Antibody variants against a bacteriocin-protection protein

A tryptophan on a helix, surrounded by charged residues, marks this site on the target, the Bacteriocin-protection, YdeI or OmpD-Associated protein (possibly one domain of it). The binder is an antibody Fv, numbered sequentially along each chain. All structures and binding effects here, however plausible, are computed rather than measured.

Target sequence: MALRRDINPMPDWIRSELVSRGVLAAYEARPDYQRNDYLGWIERAKRAETRCKRLDQMLEELERGGVYMRMAWKG

Starting design: VH: QITLKESGPTLVKPTQTLTLTCSFSGFSLDGYFIKLGWIRQPPGKALEWLALIRRKDRKYHTTSLKTRLTISKDTSKNQVVLTMTNMDPVDTATYYCARILLPPLLSDNNMDIWGQGTTVTVSS VL: ELVLTQPPSVSAAPGQKVTISCSGSSSLLEIFGVSWYQQLPGTAPKLLIYDNSKRASGIPDRFSGSKSGTSATLGITGLQTGDEADYYCGTPQGGDNPGVFGGGTELTVL

The two are predicted to dock like this:
Amino acid sequence: MALRRDINPMPDWIRSELVSRGVLAAYEARPDYQRNDYLGWIERAKRAETRCKRLDQMLEELERGGVYMRMAWKG
Amino acid sequence: QITLKESGPTLVKPTQTLTLTCSFSGFSLDGYFIKLGWIRQPPGKALEWLALIRRKDRKYHTTSLKTRLTISKDTSKNQVVLTMTNMDPVDTATYYCARILLPPLLSDNNMDIWGQGTTVTVSS
Amino acid sequence: ELVLTQPPSVSAAPGQKVTISCSGSSSLLEIFGVSWYQQLPGTAPKLLIYDNSKRASGIPDRFSGSKSGTSATLGITGLQTGDEADYYCGTPQGGDNPGVFGGGTELTVL
Repeated sequence: MALRRDINPMPDWIRSELVSRGVLAAYEARPDYQRNDYLGWIERAKRAETRCKRLDQMLEELERGGVYMRMAWKG
Repeated sequence: QITLKESGPTLVKPTQTLTLTCSFSGFSLDGYFIKLGWIRQPPGKALEWLALIRRKDRKYHTTSLKTRLTISKDTSKNQVVLTMTNMDPVDTATYYCARILLPPLLSDNNMDIWGQGTTVTVSS
Repeated sequence: ELVLTQPPSVSAAPGQKVTISCSGSSSLLEIFGVSWYQQLPGTAPKLLIYDNSKRASGIPDRFSGSKSGTSATLGITGLQTGDEADYYCGTPQGGDNPGVFGGGTELTVL
């Protein structure tokens, strides 16, 4: 029996930053696991400042392209 | 403990350049998703965003006024400066400085804050 | 053009309930969280509600917010004469974009 990965819903505050930074299309072009794992990683942070730092990292990686969690990645 | 205060002229003549300063304390603009910006309100009219600035010198200017607006910061003085060129009587308004936080940063001890505002009249 | 539309005025008696609507395009309200601000006469705006329905610090629970589709609503119960003010909806979040304010609604408590 295959295990299902938990689905991490997109909070409005993250969606708004993806749109406003102009990287929503880049985000949507990422594989399902990257999109879901980005959100889970951001939300798991216990401190709000860390959640915001993780969001900033995702946004920068989407702006730059070719990077996922500080590692090279090609689509 | 966090404060914002607008300063600048209260009367300018048409065609002159307006320079407004927001002096702040109790936080740093290098914080993630801390935005400091300018909003104006003409008498009896709605609020209108003008410009904002945040970490890494990222900036936004409202499209309709983009060619007239400059926003800059001086972190050594804890100041953000708005410059608006070619002032016209329709620009008469109260100008507010505001600090806006991303929702996860909002808490009982850390809220969005607006300055008291400064009224600028543009009249010959 | 990104626009948020509010009724220009609403009124109700002390103790009653009032709702103030805010409508906008899907490119605003289906994407961005909605905030509500109270502006008492002669004062700066004050945040009431953020992220559609979360109350700002110190705001009593008789103020409430919700969003459905392209419409958001501020609810105020137990109206007091001190609630007489202008109320603005807005989308103040948005990366490098500061967001949009609605046109404002004048609440009169009669």

Each round makes replacements in the reference, the best design so far. Antibody residues are marked heavy or light; all others belong to the target.

1. Heavy L102, in CDR-H3, rests against W13 and E17. What is the expected effect of heavy L102->M on binding? Essentially none, so the reference stays. Methionine only grazes E17, and heavy P103 also leaves W13. These losses do not explain the tie.

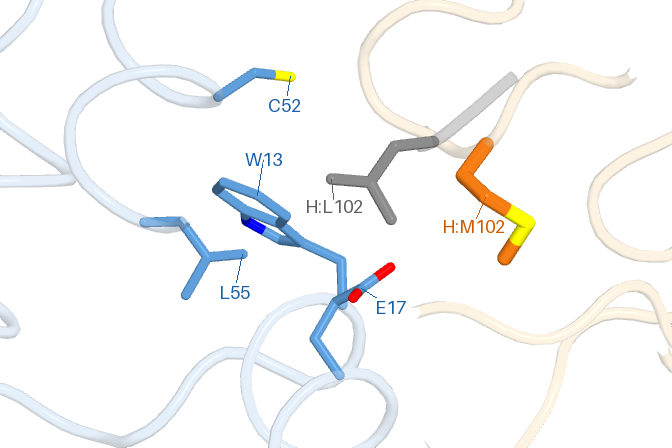
Heavy L102->M, with the old side chain gray, the new one orange, and target W13, E17, C52 and L55 blue. Only one of the repeated predictions is pictured each time, with dashes for its possible hydrogen bonds; the discussion ignores those that don't recur across predictions.

2. Light I31 in CDR-L1 touches R15, while light Q93 in CDR-L3 has no lasting contact. Would light I31->L/Q93->N make a stronger or weaker binder? Stronger, by prediction, and both replacements carry forward. Leucine still meets R15 and asparagine finds no partner, so the contacts leave the gain unexplained.

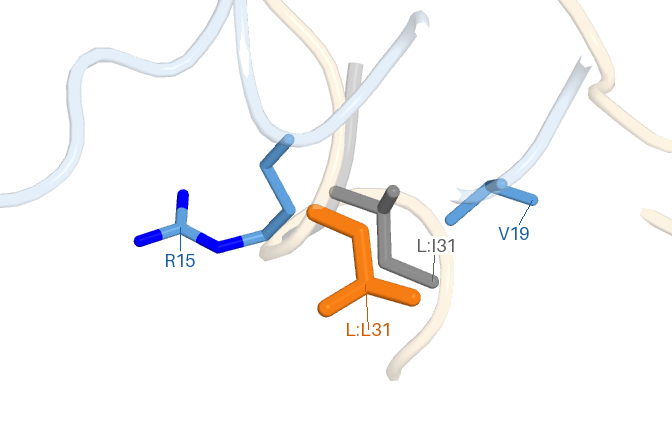
Light I31->L beside target R15 and V19.

3. Light P92, in CDR-L3, brushes S16. Does light P92->A outperform the reference? No, it is predicted to underperform. Alanine loses that faint contact, though proline's rigidity may matter more, by holding the loop in shape.

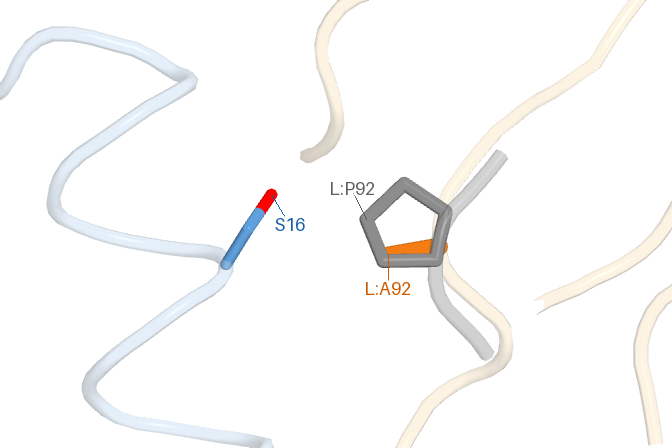
Light P92->A beside target S16.

4. Heavy P103, in CDR-H3, lies against W13. Would you agree that heavy P103->V binds better? Disagree; modelled binding is worse. The antibody shifts, valine meets A48 instead, and heavy R54 trades its salt bridge with E17 for one with D56. Heavy K35 also loses E17. Proline probably keeps this loop aligned with the tryptophan.

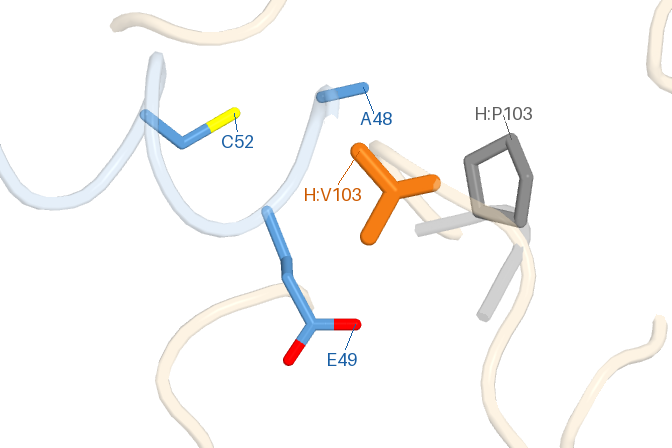
Heavy P103->V near target A48, E49 and C52, with the old binder laid onto the new pose.

5. Light D51, in CDR-L2, sits near the similarly charged D12. How should light D51->R affect binding? It is expected to diminish binding greatly. No reliable placement of the antibody emerges. Although the charge seems complementary, arginine may be too long for this spot.

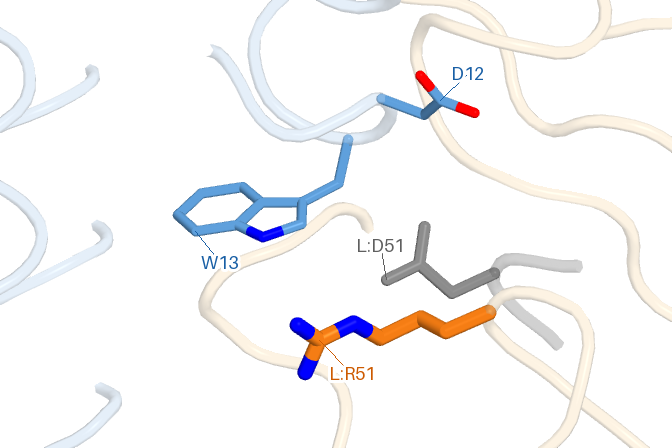
Light D51->R on the earlier pose, beside target D12 and W13.

6. Heavy K56, in CDR-H2, forms a salt bridge with E60, and light L31 touches R15. Would heavy K56->H/light L31->D be stronger or weaker? Weaker, as computed. Aspartate pairs with R15 and touches V19, but histidine loses E60, and heavy Y32 leaves C52. The losses may outweigh the new bridge, though neither replacement is tested alone.

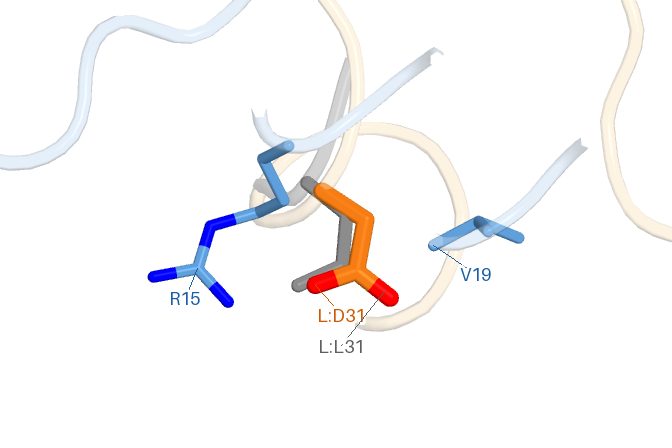
Light L31->D beside target R15 and V19.

7. Heavy Y32 in CDR-H1 covers C52, K53 and D56; heavy L105 in CDR-H3 meets A48 and C52. Does heavy Y32->V/L105->I beat the reference? No, its predicted binding is far worse. The complex is too uncertain to read. Losing the broad ring or moving the leucine's branch could each spoil the fit against this helix.

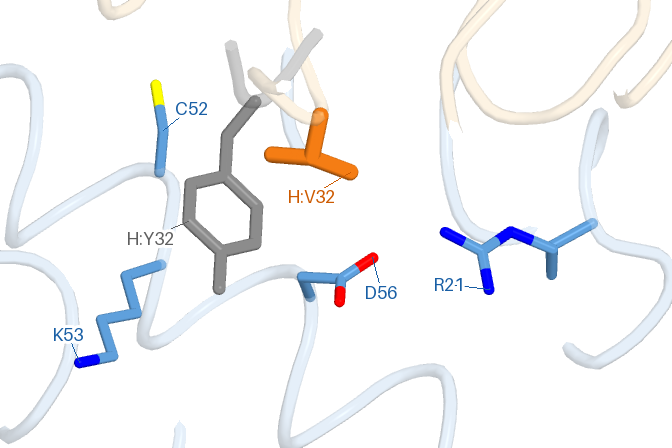
Heavy Y32->V on the earlier pose, with target R21, C52, K53 and D56.

8. Heavy Y32 covers that same patch, while heavy R58 in CDR-H2 lies against R21 and pairs with E63. Is heavy Y32->R/R58->E a better binder? No, it is computed to be much worse. No dependable arrangement appears. Arginine may be repelled by K53, or glutamate by E63, but their effects cannot be separated.

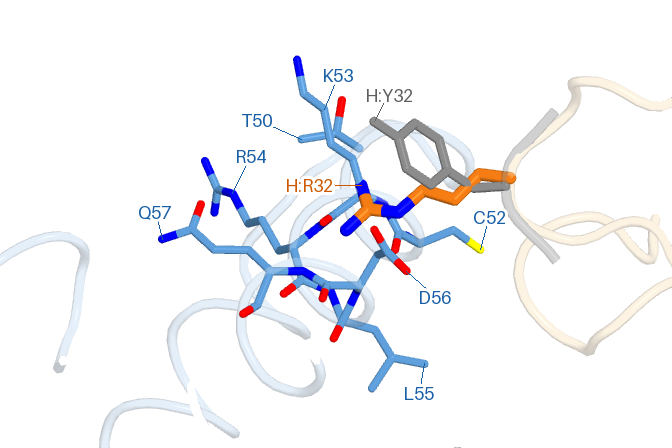
Heavy Y32->R on the earlier pose, with target residues including C52, K53 and D56.

9. Light E30 in CDR-L1 grazes R15, and light N52 in CDR-L2 hydrogen-bonds to D12. What should light E30->Q/N52->R do to binding? It is expected to diminish it. Glutamine makes no lasting contact, and arginine bridges to D12 as the framework's light K67 lets go. Exchanging one bridge for another probably adds little.

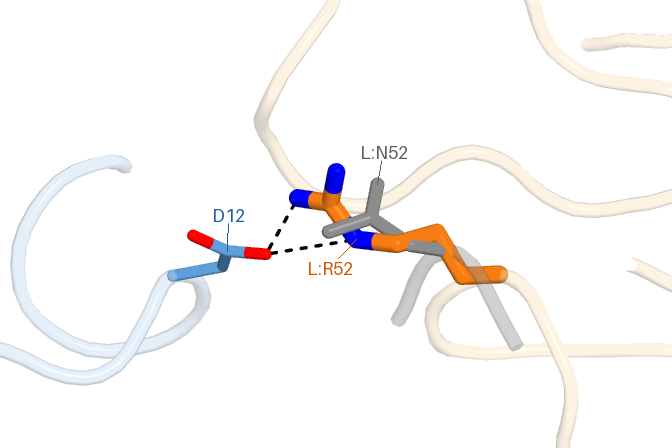
Light N52->R beside target D12.

10. Heavy Y32 still spans C52, K53 and D56. Would heavy Y32->P alone be stronger or weaker? Weaker, in the prediction. The antibody moves, putting proline against A48, E49 and C52, while heavy F33 exchanges E17, L55 and D56 for W13, A48 and R51. The tyrosine ring seems to help position CDR-H1.

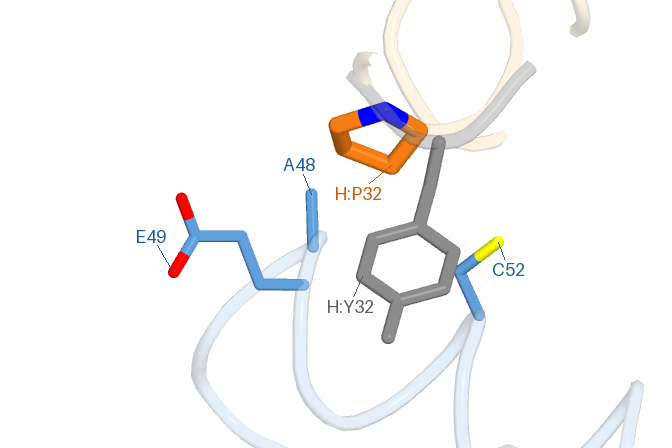
Heavy Y32->P near target A48, E49 and C52, with the old binder laid onto the new pose.

11. Light G94, in CDR-L3, just reaches S20. Does light G94->T outperform the reference? Yes, it is predicted to, and becomes the new reference. Threonine also only skims S20, but the backbone of light N93 gains a hydrogen bond there. A less flexible loop may favor that bond, offsetting the bridges lost from heavy R54 to E17 and light K67 to D12.

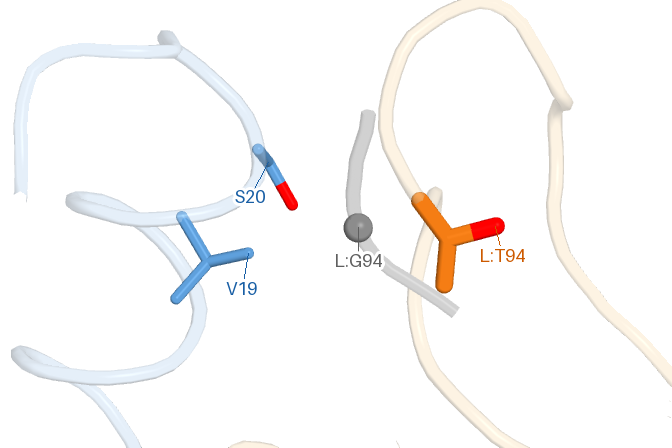
Light G94->T beside target V19 and S20.

12. Heavy L102 now nestles among W13, E17 and C52. Would you agree that heavy L102->Y binds better? Disagree; modelled binding is far worse. Tyrosine touches and hydrogen-bonds to E17 but gives up W13 and C52, and heavy K35 loses its bridge to E17. The ring is probably too bulky where leucine and methionine fit.

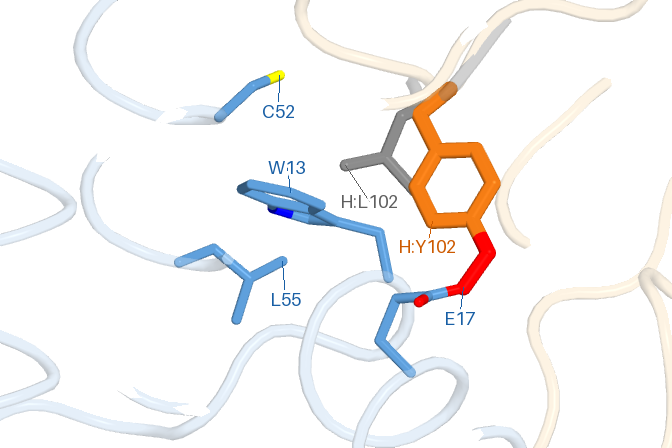
Heavy L102->Y among target W13, E17, C52 and L55.

13. Light D51 now presses against D12 and W13. What is the expected effect of light D51->V? A large loss of binding. Valine holds neither residue. Since arginine also fares badly, a short polar side chain seems to matter more here than relief of charge repulsion.

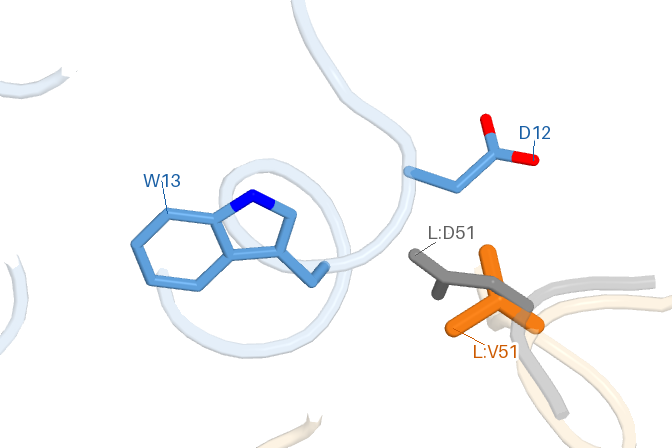
Light D51->V beside target D12 and W13.

14. Light F32, in CDR-L1, lies over S16 and V19. Would light F32->L be stronger or weaker? Stronger, as computed, and it carries forward. Leucine keeps only V19. Heavy R54 regains E17 and heavy R55 bridges to E60, although CDR-H1 loses some packing. The smaller side chain may let the antibody settle differently.

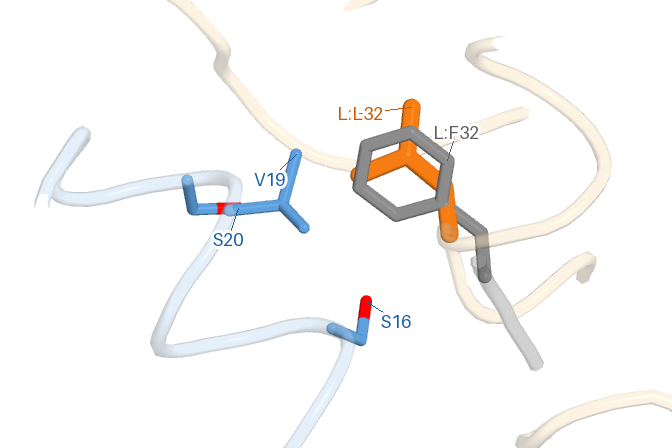
Light F32->L beside target S16, V19 and S20.

15. Heavy F33 in CDR-H1 now touches E49 and C52, and the backbone of light G33 in CDR-L1 hydrogen-bonds to S16. Does heavy F33->G/light G33->T beat the reference? Yes, predicted binding improves, and both are kept. Glycine scarcely reaches C52, while threonine keeps the backbone bond, adds another to S16, and fits against D12 and S16. Heavy Y32, P104 and D108 gain C52, R51 and A48 respectively. Either replacement could drive the gain.

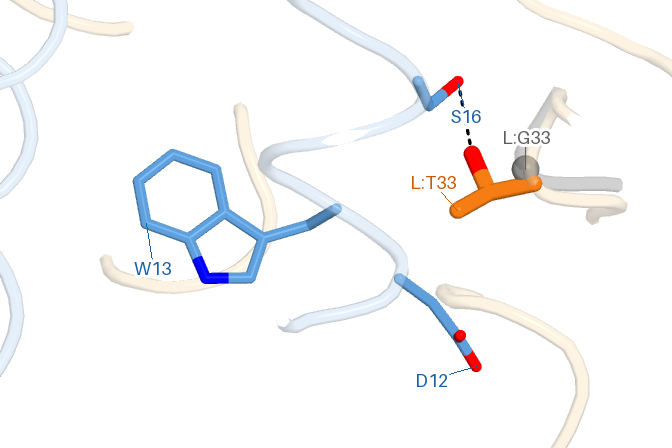
Light G33->T beside target D12, W13 and S16.

16. Heavy D108 in CDR-H3 touches A48, and light T33 holds D12 and S16. Is heavy D108->E/light T33->S a better binder? No, it is modelled as about equal, so the reference stays. Glutamate adds a salt bridge with R51 and a hydrogen bond to the A48 backbone, while serine retains only the backbone bond to S16. Gains and losses may cancel.

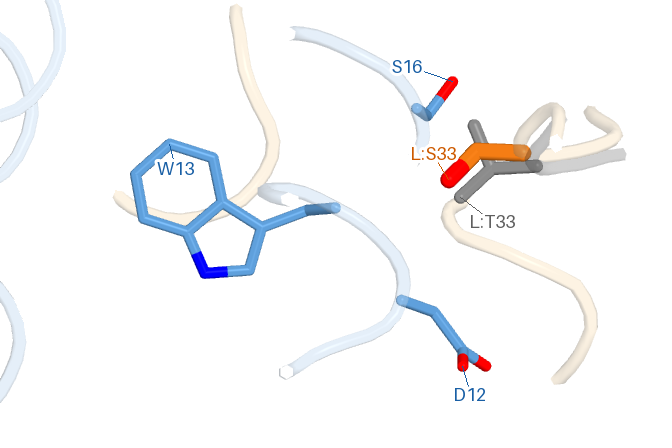
Light T33->S beside target D12, W13 and S16.

The best design is that of round 15, carrying heavy F33->G and light I31->L/F32->L/G33->T/Q93->N/G94->T. It is predicted to bind far better than the start, with a confidently modelled interface.

Final design: VH: QITLKESGPTLVKPTQTLTLTCSFSGFSLDGYGIKLGWIRQPPGKALEWLALIRRKDRKYHTTSLKTRLTISKDTSKNQVVLTMTNMDPVDTATYYCARILLPPLLSDNNMDIWGQGTTVTVSS VL: ELVLTQPPSVSAAPGQKVTISCSGSSSLLELLTVSWYQQLPGTAPKLLIYDNSKRASGIPDRFSGSKSGTSATLGITGLQTGDEADYYCGTPNTGDNPGVFGGGTELTVL

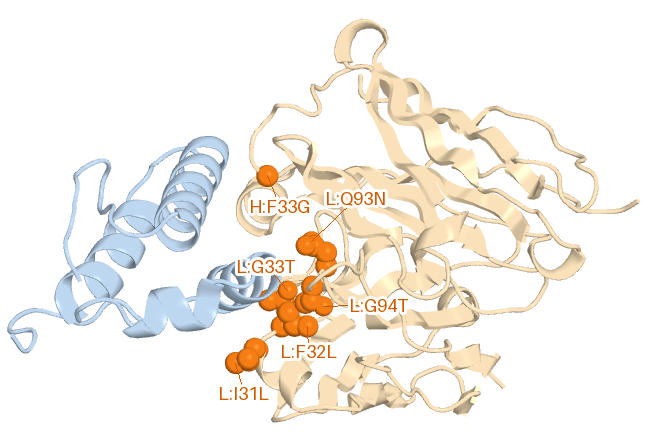
The final complex, with the target pale blue, the binder pale orange, and side chains differing from the start as orange spheres.

Against this target, the predictions favor compact nonpolar residues in CDR-H3: heavy L102 against E17 and C52, heavy P103 and P104 against W13, and heavy L105 against A48. Beside them, the ring of heavy Y32 covers the helix from E49 to D56. Positive side chains at heavy R54, R55, K56 and R58 pair with E17, D56, E60 and E63 respectively.

On the light chain, the favored design has leucines at 31 and 32 over V19, threonine at 33 bonding to S16, and the short polar light D51 and N52 near W13 and D12. Light P92 and T94 probably steady the loop at S20. The predictions argue against tyrosine at heavy 102, arginine or valine at light 51, and giving up heavy Y32, heavy P103 or light P92. They also caution against gaining a salt bridge at the cost of existing contacts.